A binder at this site on peroxiredoxin from an unclassified Sulfurihydrogenibium faced a mixed surface: lysines lay close to glutamates, while a pair of strands offered small nonpolar side chains and backbone groups available for hydrogen bonding. A charge that suited one target residue could repel its neighbour. The interfaces described here were generated by modelling and the effects on binding predicted from them, not measured.

Target sequence: MAKAIQNFELLNTEDKLVSLNDSLGQGKPIFIYIYPTDEKFKCNRSECPFKENLEKIQKEGVIVIGISQDTVEEHREFKHKYNINFELLSDPTLGTVKGLGAYEKVFVNGIEKEKVIRKGILVDDKGHIIKEWEPLKIEEETEDVIKVIRSLKSH

Starting nanobody, numbered sequentially rather than by an antibody scheme: QVQLVESGGGLVQAGGSLRLSCAASGYTFSINLMGWFRQAPGKEREGVAAMNNRNGGALYADSVKGRFTISRDKGKNTVYLQMDSLKPEDTATYYCAADDIRLDSDEFDHWGQGTQVTVSS

Computed backbone of the complex, before any changes:
């Protein structure tokens, strides 16, 4: 029985509210990548593994959505600086990140802290989860995602 | 790199008050949680209080609830620990610590050098 992903609504780099439901029904799967912050990746003027690897996935015919706790302005600067051509959605309260299961609570000497888990979720165009990767280090681990996407096209 | 510097420790009589400060400098944009830990000689380090930098929520150890208050300045670069009704058992080295979401570890990622609080009976 296929599990439906929970909808979310978050601001993109243009201060426009974007929902998962707005991306459904377009005949393409959706790949959602959840990560702590844009600064996690070692991007520079010559290369940006985050951009390069997510664009490889996008070129397989899926809609790519990135979600992190960065503000809209932080995402806008990052997207502009590295010419990123997929959506980056801002979740500064971690509400959507937590709702998608991309976090865990840890205790340090009795103090609770939160840890964002880097997670990939592939969803069909009706909102059913095809596969989840947890953790997913996108800068190193794109081949299985691409293989799964390609297997959908074979059928 | 994030640096944390504590101040405000000292010697105080039981029942007295002290206010600790922790100044953060460097690349602080990714700090989600700042707080205070303490360790007395021969004892395990324990958490005292922490403040969420995104929503301002505070957490306290049961042993200090009602006596200690954590707060921060508007710039979020400095956190304070107001310690009232101090007891000899509060005697410890107090450390400021920060959780850096970029590092996604099971620990607090940045620590100060510590400041001594001594409560005499």
């Amino acid at each position: 029985m296929a599990k439906a992903i929970q909808n979310f609504e978050l601001l993109n780099t243009e201060d426009k509210l974007v929902s998962l439901n707005d991306s459904l029904g377009q005949g393409k799967p959706i790949f959602i990548y959840i990560y702590p912050t844009d600064e996690k990746f070692k991007c520079n003027r010559s290369e940006c593994p985050f951009k390069e690897n997510l664009e490889k996935i996008q070129k397989e015919g899926v809609i790519v959505i990135g979600i992190s706790q960065d503000t809209v302005e932080e995402h806008r600067e990052f997207k502009h600086k590295y010419n990123i051509n997929f959506e980056l959605l801002s979740d500064p309260t971690l509400g959507t990140v937590k709702g998608l299961g991309a976090y865990e609570k840890v205790f340090v000497n009795g103090i609770e802290k939160e840890k964002v888990i880097r997670k990939g979720i592939l969803v069909d165009d009706k909102g059913h989860i095809i596969k989840e990767w947890e953790p997913l280090k996108i800068e190193e681990e794109t081949e299985d995602v691409i293989k799964v996407i390609r297997s959908l096209k074979s059928h | 790199q994030v640096q944390l510097v504590e101040s405000g420790g000292g010697l105080v009589q039981a029942g007295g008050s002290l206010r600790l400060s922790c100044a953060a400098s460097g690349y602080t944009f990714s700090i989600n949680l700042m707080g205070w830990f303490r360790q007395a000689p021969g004892k395990e380090r324990e958490g005292v209080a922490a403040m969420n930098n995104r929503n301002g929520g505070a957490l306290y150890a049961d042993s200090v609830k009602g006596r200690f208050t954590i707060s921060r300045d508007k710039g979020k670069n400095t956190v304070y620990l107001q310690m009232d009704s101090l007891k000899p058992e509060d005697t410890a080295t107090y450390y400021c610590a920060a959780d850096d979401i970029r590092l996604d570890s099971d620990e607090f990622d940045h620590w100060g050098q510590g400041t001594q609080v001594t409560v005499s009976s």

At the start, the binder's framework met target Val108, Asn109 and Ile111, while its CDR3 loop formed salt bridges with target Lys40, Lys113 and Lys115. Each design was built on and compared with the reference, the best design up to that point.

Carrying serine in place of Asn32, glycine in place of Ile101 and serine in place of Glu107, the nanobody was predicted to bind more weakly than the reference. In CDR3, glycine gave up most of the packing against target Gln69, and the binder's Asp104 lost its salt bridge to target Lys40. Ser32 lost a marginal CDR1 contact, while Ser107 kept the backbone hydrogen bond to target Lys113.

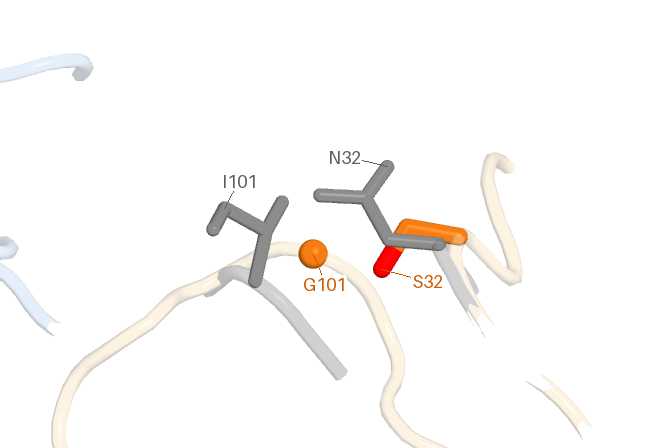
Glycine in place of Ile101 and serine in place of Asn32, with the old binder laid onto the new pose, old side chains gray, new ones orange, and no target residue (blue elsewhere) near enough to draw. Throughout, dashed lines are the polar contacts of just the one model drawn; only those that persist from model to model count as bonds in the text.

Introducing histidine in place of Ile101, tyrosine in place of Asp104 and lysine in place of Ser105 decreased the predicted affinity. The new contacts could not be modelled reliably. Removing an acid and adding a base may have made CDR3 less suited to target Lys40 and Lys113.

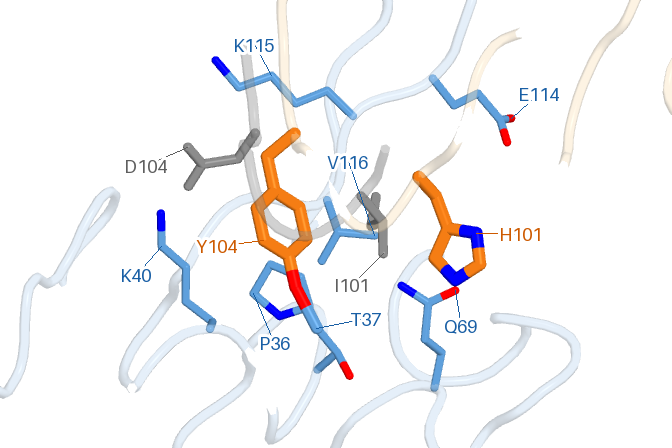
Tyrosine in place of Asp104 and histidine in place of Ile101, with target Pro36, Lys40 and Gln69.

When the binder took tyrosine in place of Asp99, leucine in place of Ile101 and glutamine in place of Leu103, computed binding fell sharply. Its Asp99 had both packed against target Lys113 and paired with its charge. Tyrosine could not supply that salt bridge, a plausible cost, though the pose was uncertain and the edits were not separated.

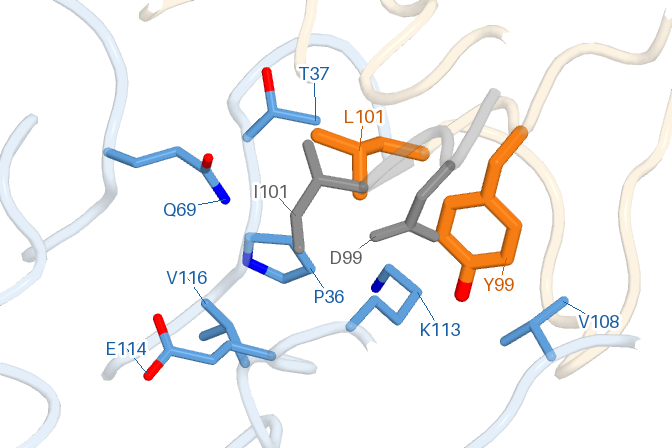
Leucine in place of Ile101 and tyrosine in place of Asp99, with target Pro36, Gln69 and Lys113.

Carrying leucine in place of Tyr27 and arginine in place of Asp104, the design was expected to be a much weaker binder. The tyrosine had rested against target Glu39, and the aspartate had paired with target Lys40. No dependable pose emerged, but reversing the charge probably turned that attraction into repulsion.

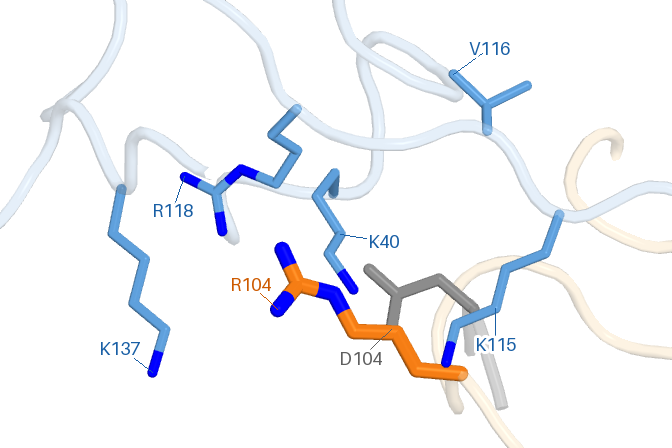
Arginine in place of Asp104, with target Lys40, Lys115 and Arg118.

Introducing glycine in place of Tyr27 left the predicted affinity about the same. The CDR1 contact with target Glu39 disappeared with the ring, suggesting that it had contributed little in this setting. The starting design remained the reference.

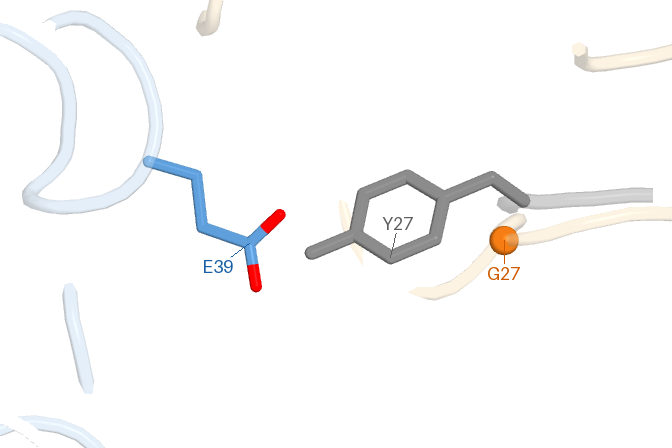
Glycine in place of Tyr27, with target Glu39.

With asparagine in place of Tyr27, valine in place of Asp106 and leucine in place of Asp109, modelled binding went down. The binder's Asp106 had paired with target Lys115 while sitting near the like charge of target Glu104, and its Asp109 had grazed target Lys113. Nonpolar replacements may have left those lysines short of polar partners, although the pose was too uncertain to tell.

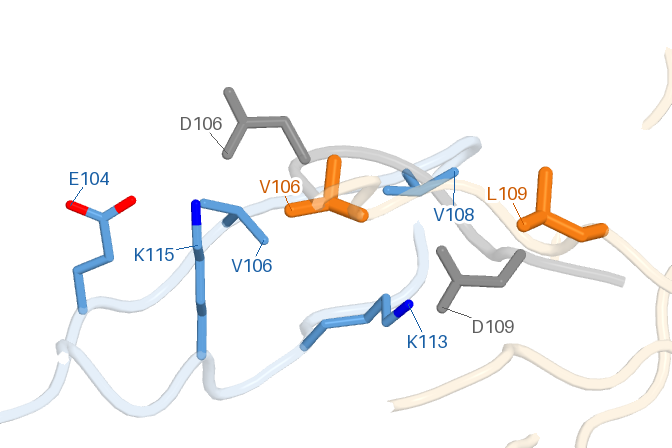
Valine in place of Asp106 and leucine in place of Asp109, with target Glu104, Lys113 and Lys115.

Carrying isoleucine in place of Arg54, glutamine in place of Ile101 and leucine in place of Asp104, the nanobody was predicted to be a weaker binder. Its Arg54, in CDR2, had only brushed the target, so disturbed packing on target Gln69 and loss of the salt bridge to target Lys40 seemed likelier causes. The new side chains could not be placed with confidence.

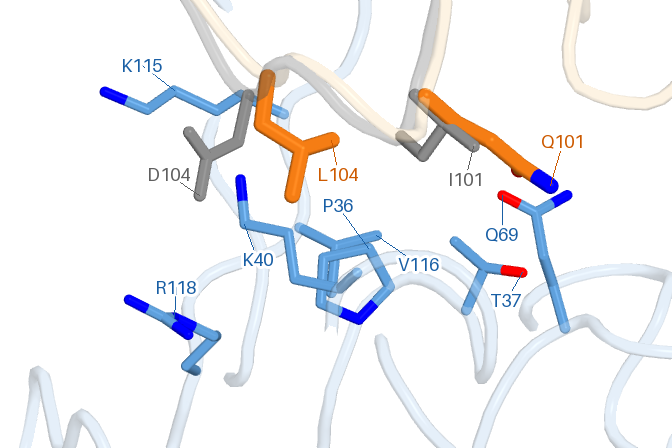
Leucine in place of Asp104 and glutamine in place of Ile101, laid onto the earlier design's pose, with target Lys40, Gln69 and Arg118.

Introducing asparagine in place of Arg54 and isoleucine in place of both Arg102 and Asp104 greatly decreased the computed affinity. The binder's Arg102 had lain against target Thr37 and Glu39. The new pose was unresolved, but branched hydrocarbons presumably made poor partners for the charged patch around target Glu39 and Lys40.

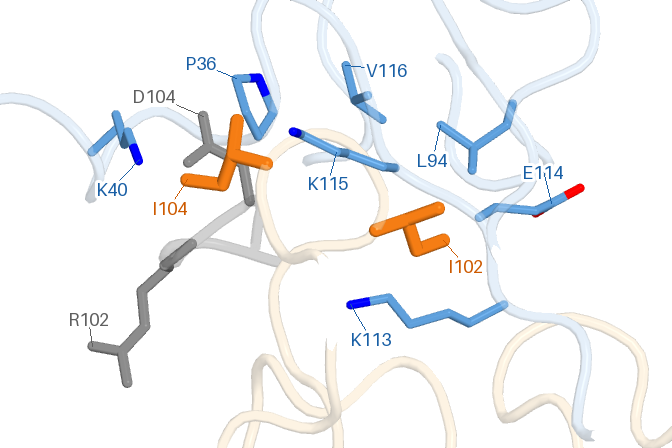
Isoleucine in place of Arg102 and Asp104, laid onto the earlier design's pose, with target Pro36, Lys40 and Lys115.

When CDR3 took leucine in place of Ile101, glutamine in place of Asp104 and asparagine in place of Asp106, predicted binding went up. Leu101 extended its packing from target Gln69 to Pro36 and Thr37. Gln104 traded the salt bridge for packing on target Pro36 and hydrogen bonds with target Lys115 and Val116. Asn106 lay against target Val106 and hydrogen-bonded to target Lys115, probably keeping a polar partner while relieving repulsion from target Glu104. Elsewhere, the binder's Arg54 gained salt bridges to target Asp70 and Glu74. No single edit could be credited, and all three passed into the new reference.

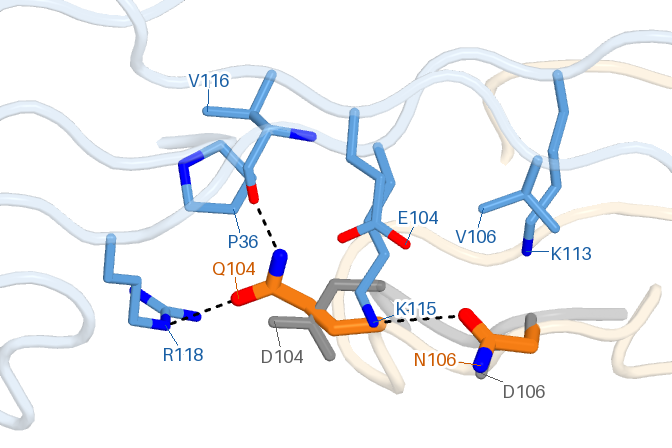
Glutamine in place of Asp104 and asparagine in place of Asp106, with target Pro36, Glu104, Val106 and Lys115.

Carrying serine in place of Asn32, phenylalanine in place of Leu101 and tyrosine in place of Phe108, the design was expected to bind far more weakly. Ser32 lost a hydrogen bond to target Gln69, Phe101 exchanged target Thr37 for Val116, and Tyr108 exchanged target Ile111 for Lys113. The binder's Arg54 also lost its salt bridges, so the larger side chains may have shifted the wider interface.

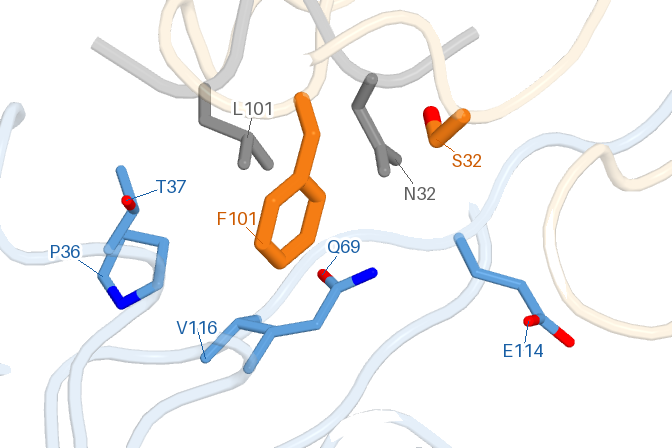
Phenylalanine in place of Leu101 and serine in place of Asn32, with target Pro36, Thr37, Gln69 and Val116.

Introducing serine in place of Phe29 left the modelled affinity essentially unchanged. Where the phenylalanine had made no lasting contact, serine hydrogen-bonded to target Glu39. Lost packing elsewhere, on target Phe41 and Val106, may have offset this, and the reference stood.

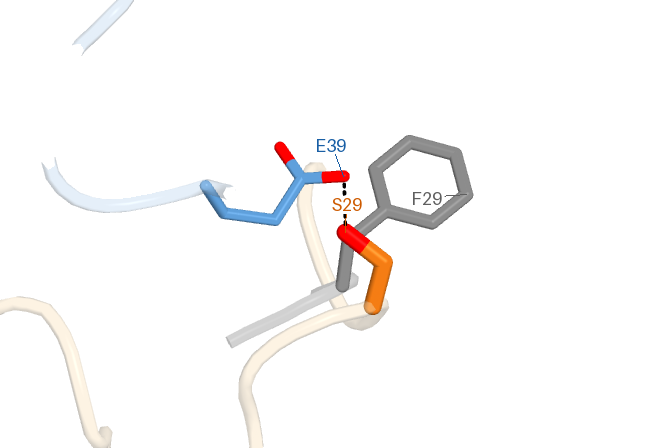
Serine in place of Phe29, with target Glu39.

When serine in place of Phe29 was combined with tyrosine in place of Leu103, computed binding rose. Since the serine alone had made little difference, the gain appeared to depend on the tyrosine. The contacts did not clearly explain it: Tyr103 only skimmed target Lys40, and although the binder's Tyr27 gained a hydrogen bond to target Glu39, other contacts were lost. Both edits were carried forward.

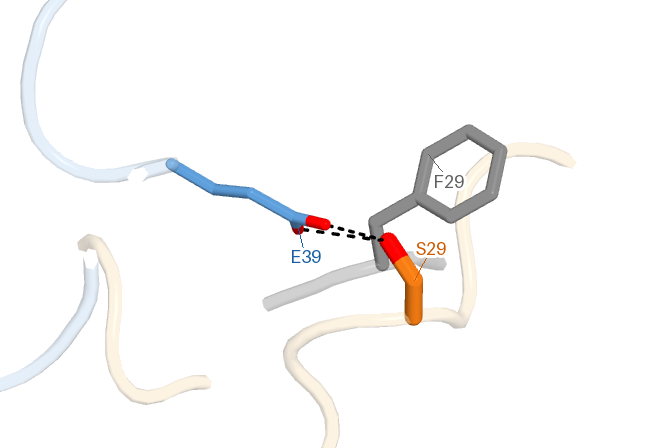
Serine in place of Phe29 in this design, with target Glu39.

Carrying lysine in place of Tyr27, leucine in place of Gln104 and alanine in place of Ser105, the nanobody was predicted to be a much weaker binder. Lys27 no longer engaged target Glu39, and Leu104 lost the packing on target Pro36 and the hydrogen bond to the backbone of target Val116. Ala105 kept its backbone bond to target Lys113, making the other edits the likelier causes.

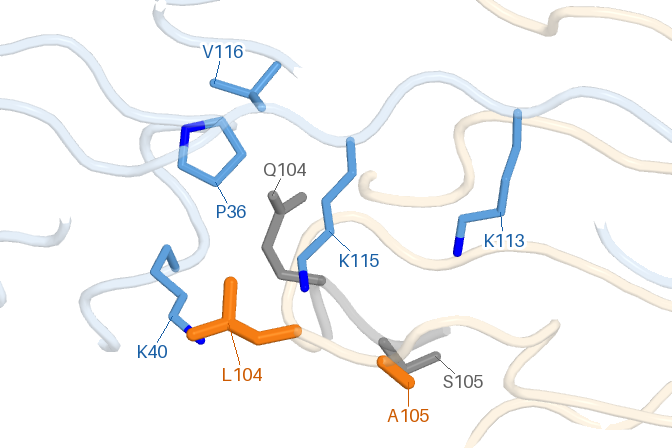
Leucine in place of Gln104 and alanine in place of Ser105, with target Pro36, Lys113, Lys115 and Val116.

Introducing glycine in place of Ser30 decreased the expected affinity. The serine's packing against target Glu39 vanished, as did the hydrogen bond from the binder's Tyr27 and the packing from its Arg102 to that glutamate. Glycine may have loosened CDR1 enough to disturb its neighbours.

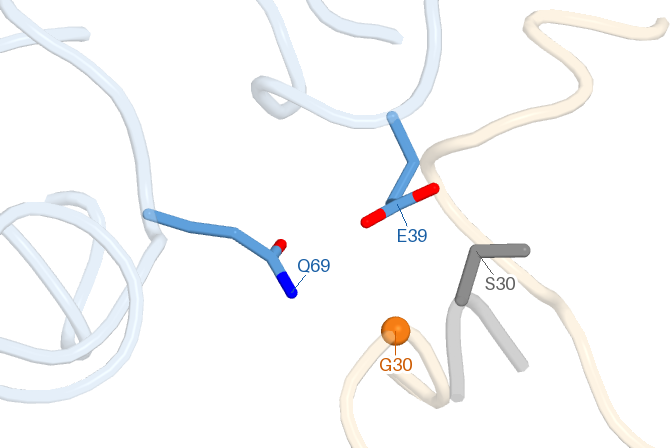
Glycine in place of Ser30, with target Glu39 and Gln69.

With aspartate in place of Gln104, predicted binding went up. The glutamine's contacts with target Pro36 and Val116 gave way to salt bridges with target Lys40 and Arg118, suggesting that this basic patch preferred a carboxylate to a neutral amide. The edit restored the starting residue and was kept. It also implied that the earlier gain had come from the binder's Leu101, Asn106 or both.

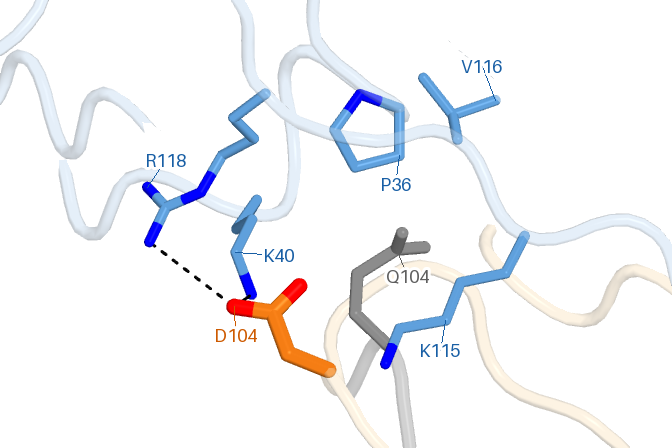
Aspartate in place of Gln104, with target Pro36, Lys40 and Arg118.

That design was the best overall, with a confidently modelled interface and predicted binding far stronger than at the start. It carried serine in place of Phe29, leucine in place of Ile101, tyrosine in place of Leu103 and asparagine in place of Asp106.

Final sequence: QVQLVESGGGLVQAGGSLRLSCAASGYTSSINLMGWFRQAPGKEREGVAAMNNRNGGALYADSVKGRFTISRDKGKNTVYLQMDSLKPEDTATYYCAADDLRYDSNEFDHWGQGTQVTVSS

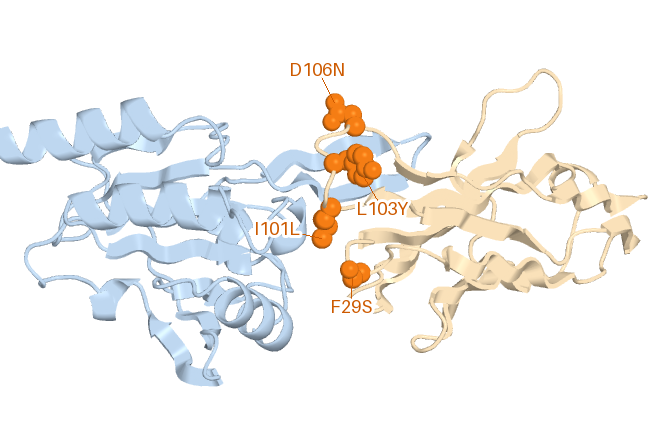
The whole final complex, with the target pale blue, the binder pale orange and side chains that differ from the start as orange spheres.

The predictions favored a CDR3 matched to local charge: aspartate at binder position 104 for target Lys40 and Arg118, and probably aspartate at 99 for target Lys113 and a neutral amide at 106 between target Glu104 and Lys115. In combined edits they also favored leucine at binder position 101, against target Pro36, Thr37 and Gln69, and tyrosine at 103. The binder's Ser30 and Arg102 held target Glu39, its Phe37 and Phe108 covered target Val108 and Ile111, and its unedited Arg45 and Gly47 hydrogen-bonded to target Asn109. The predictions disfavored glycine at binder position 30 and, though only tested alongside other edits, nonpolar, aromatic or positive side chains at 104 and glycine, polar or aromatic residues at 101.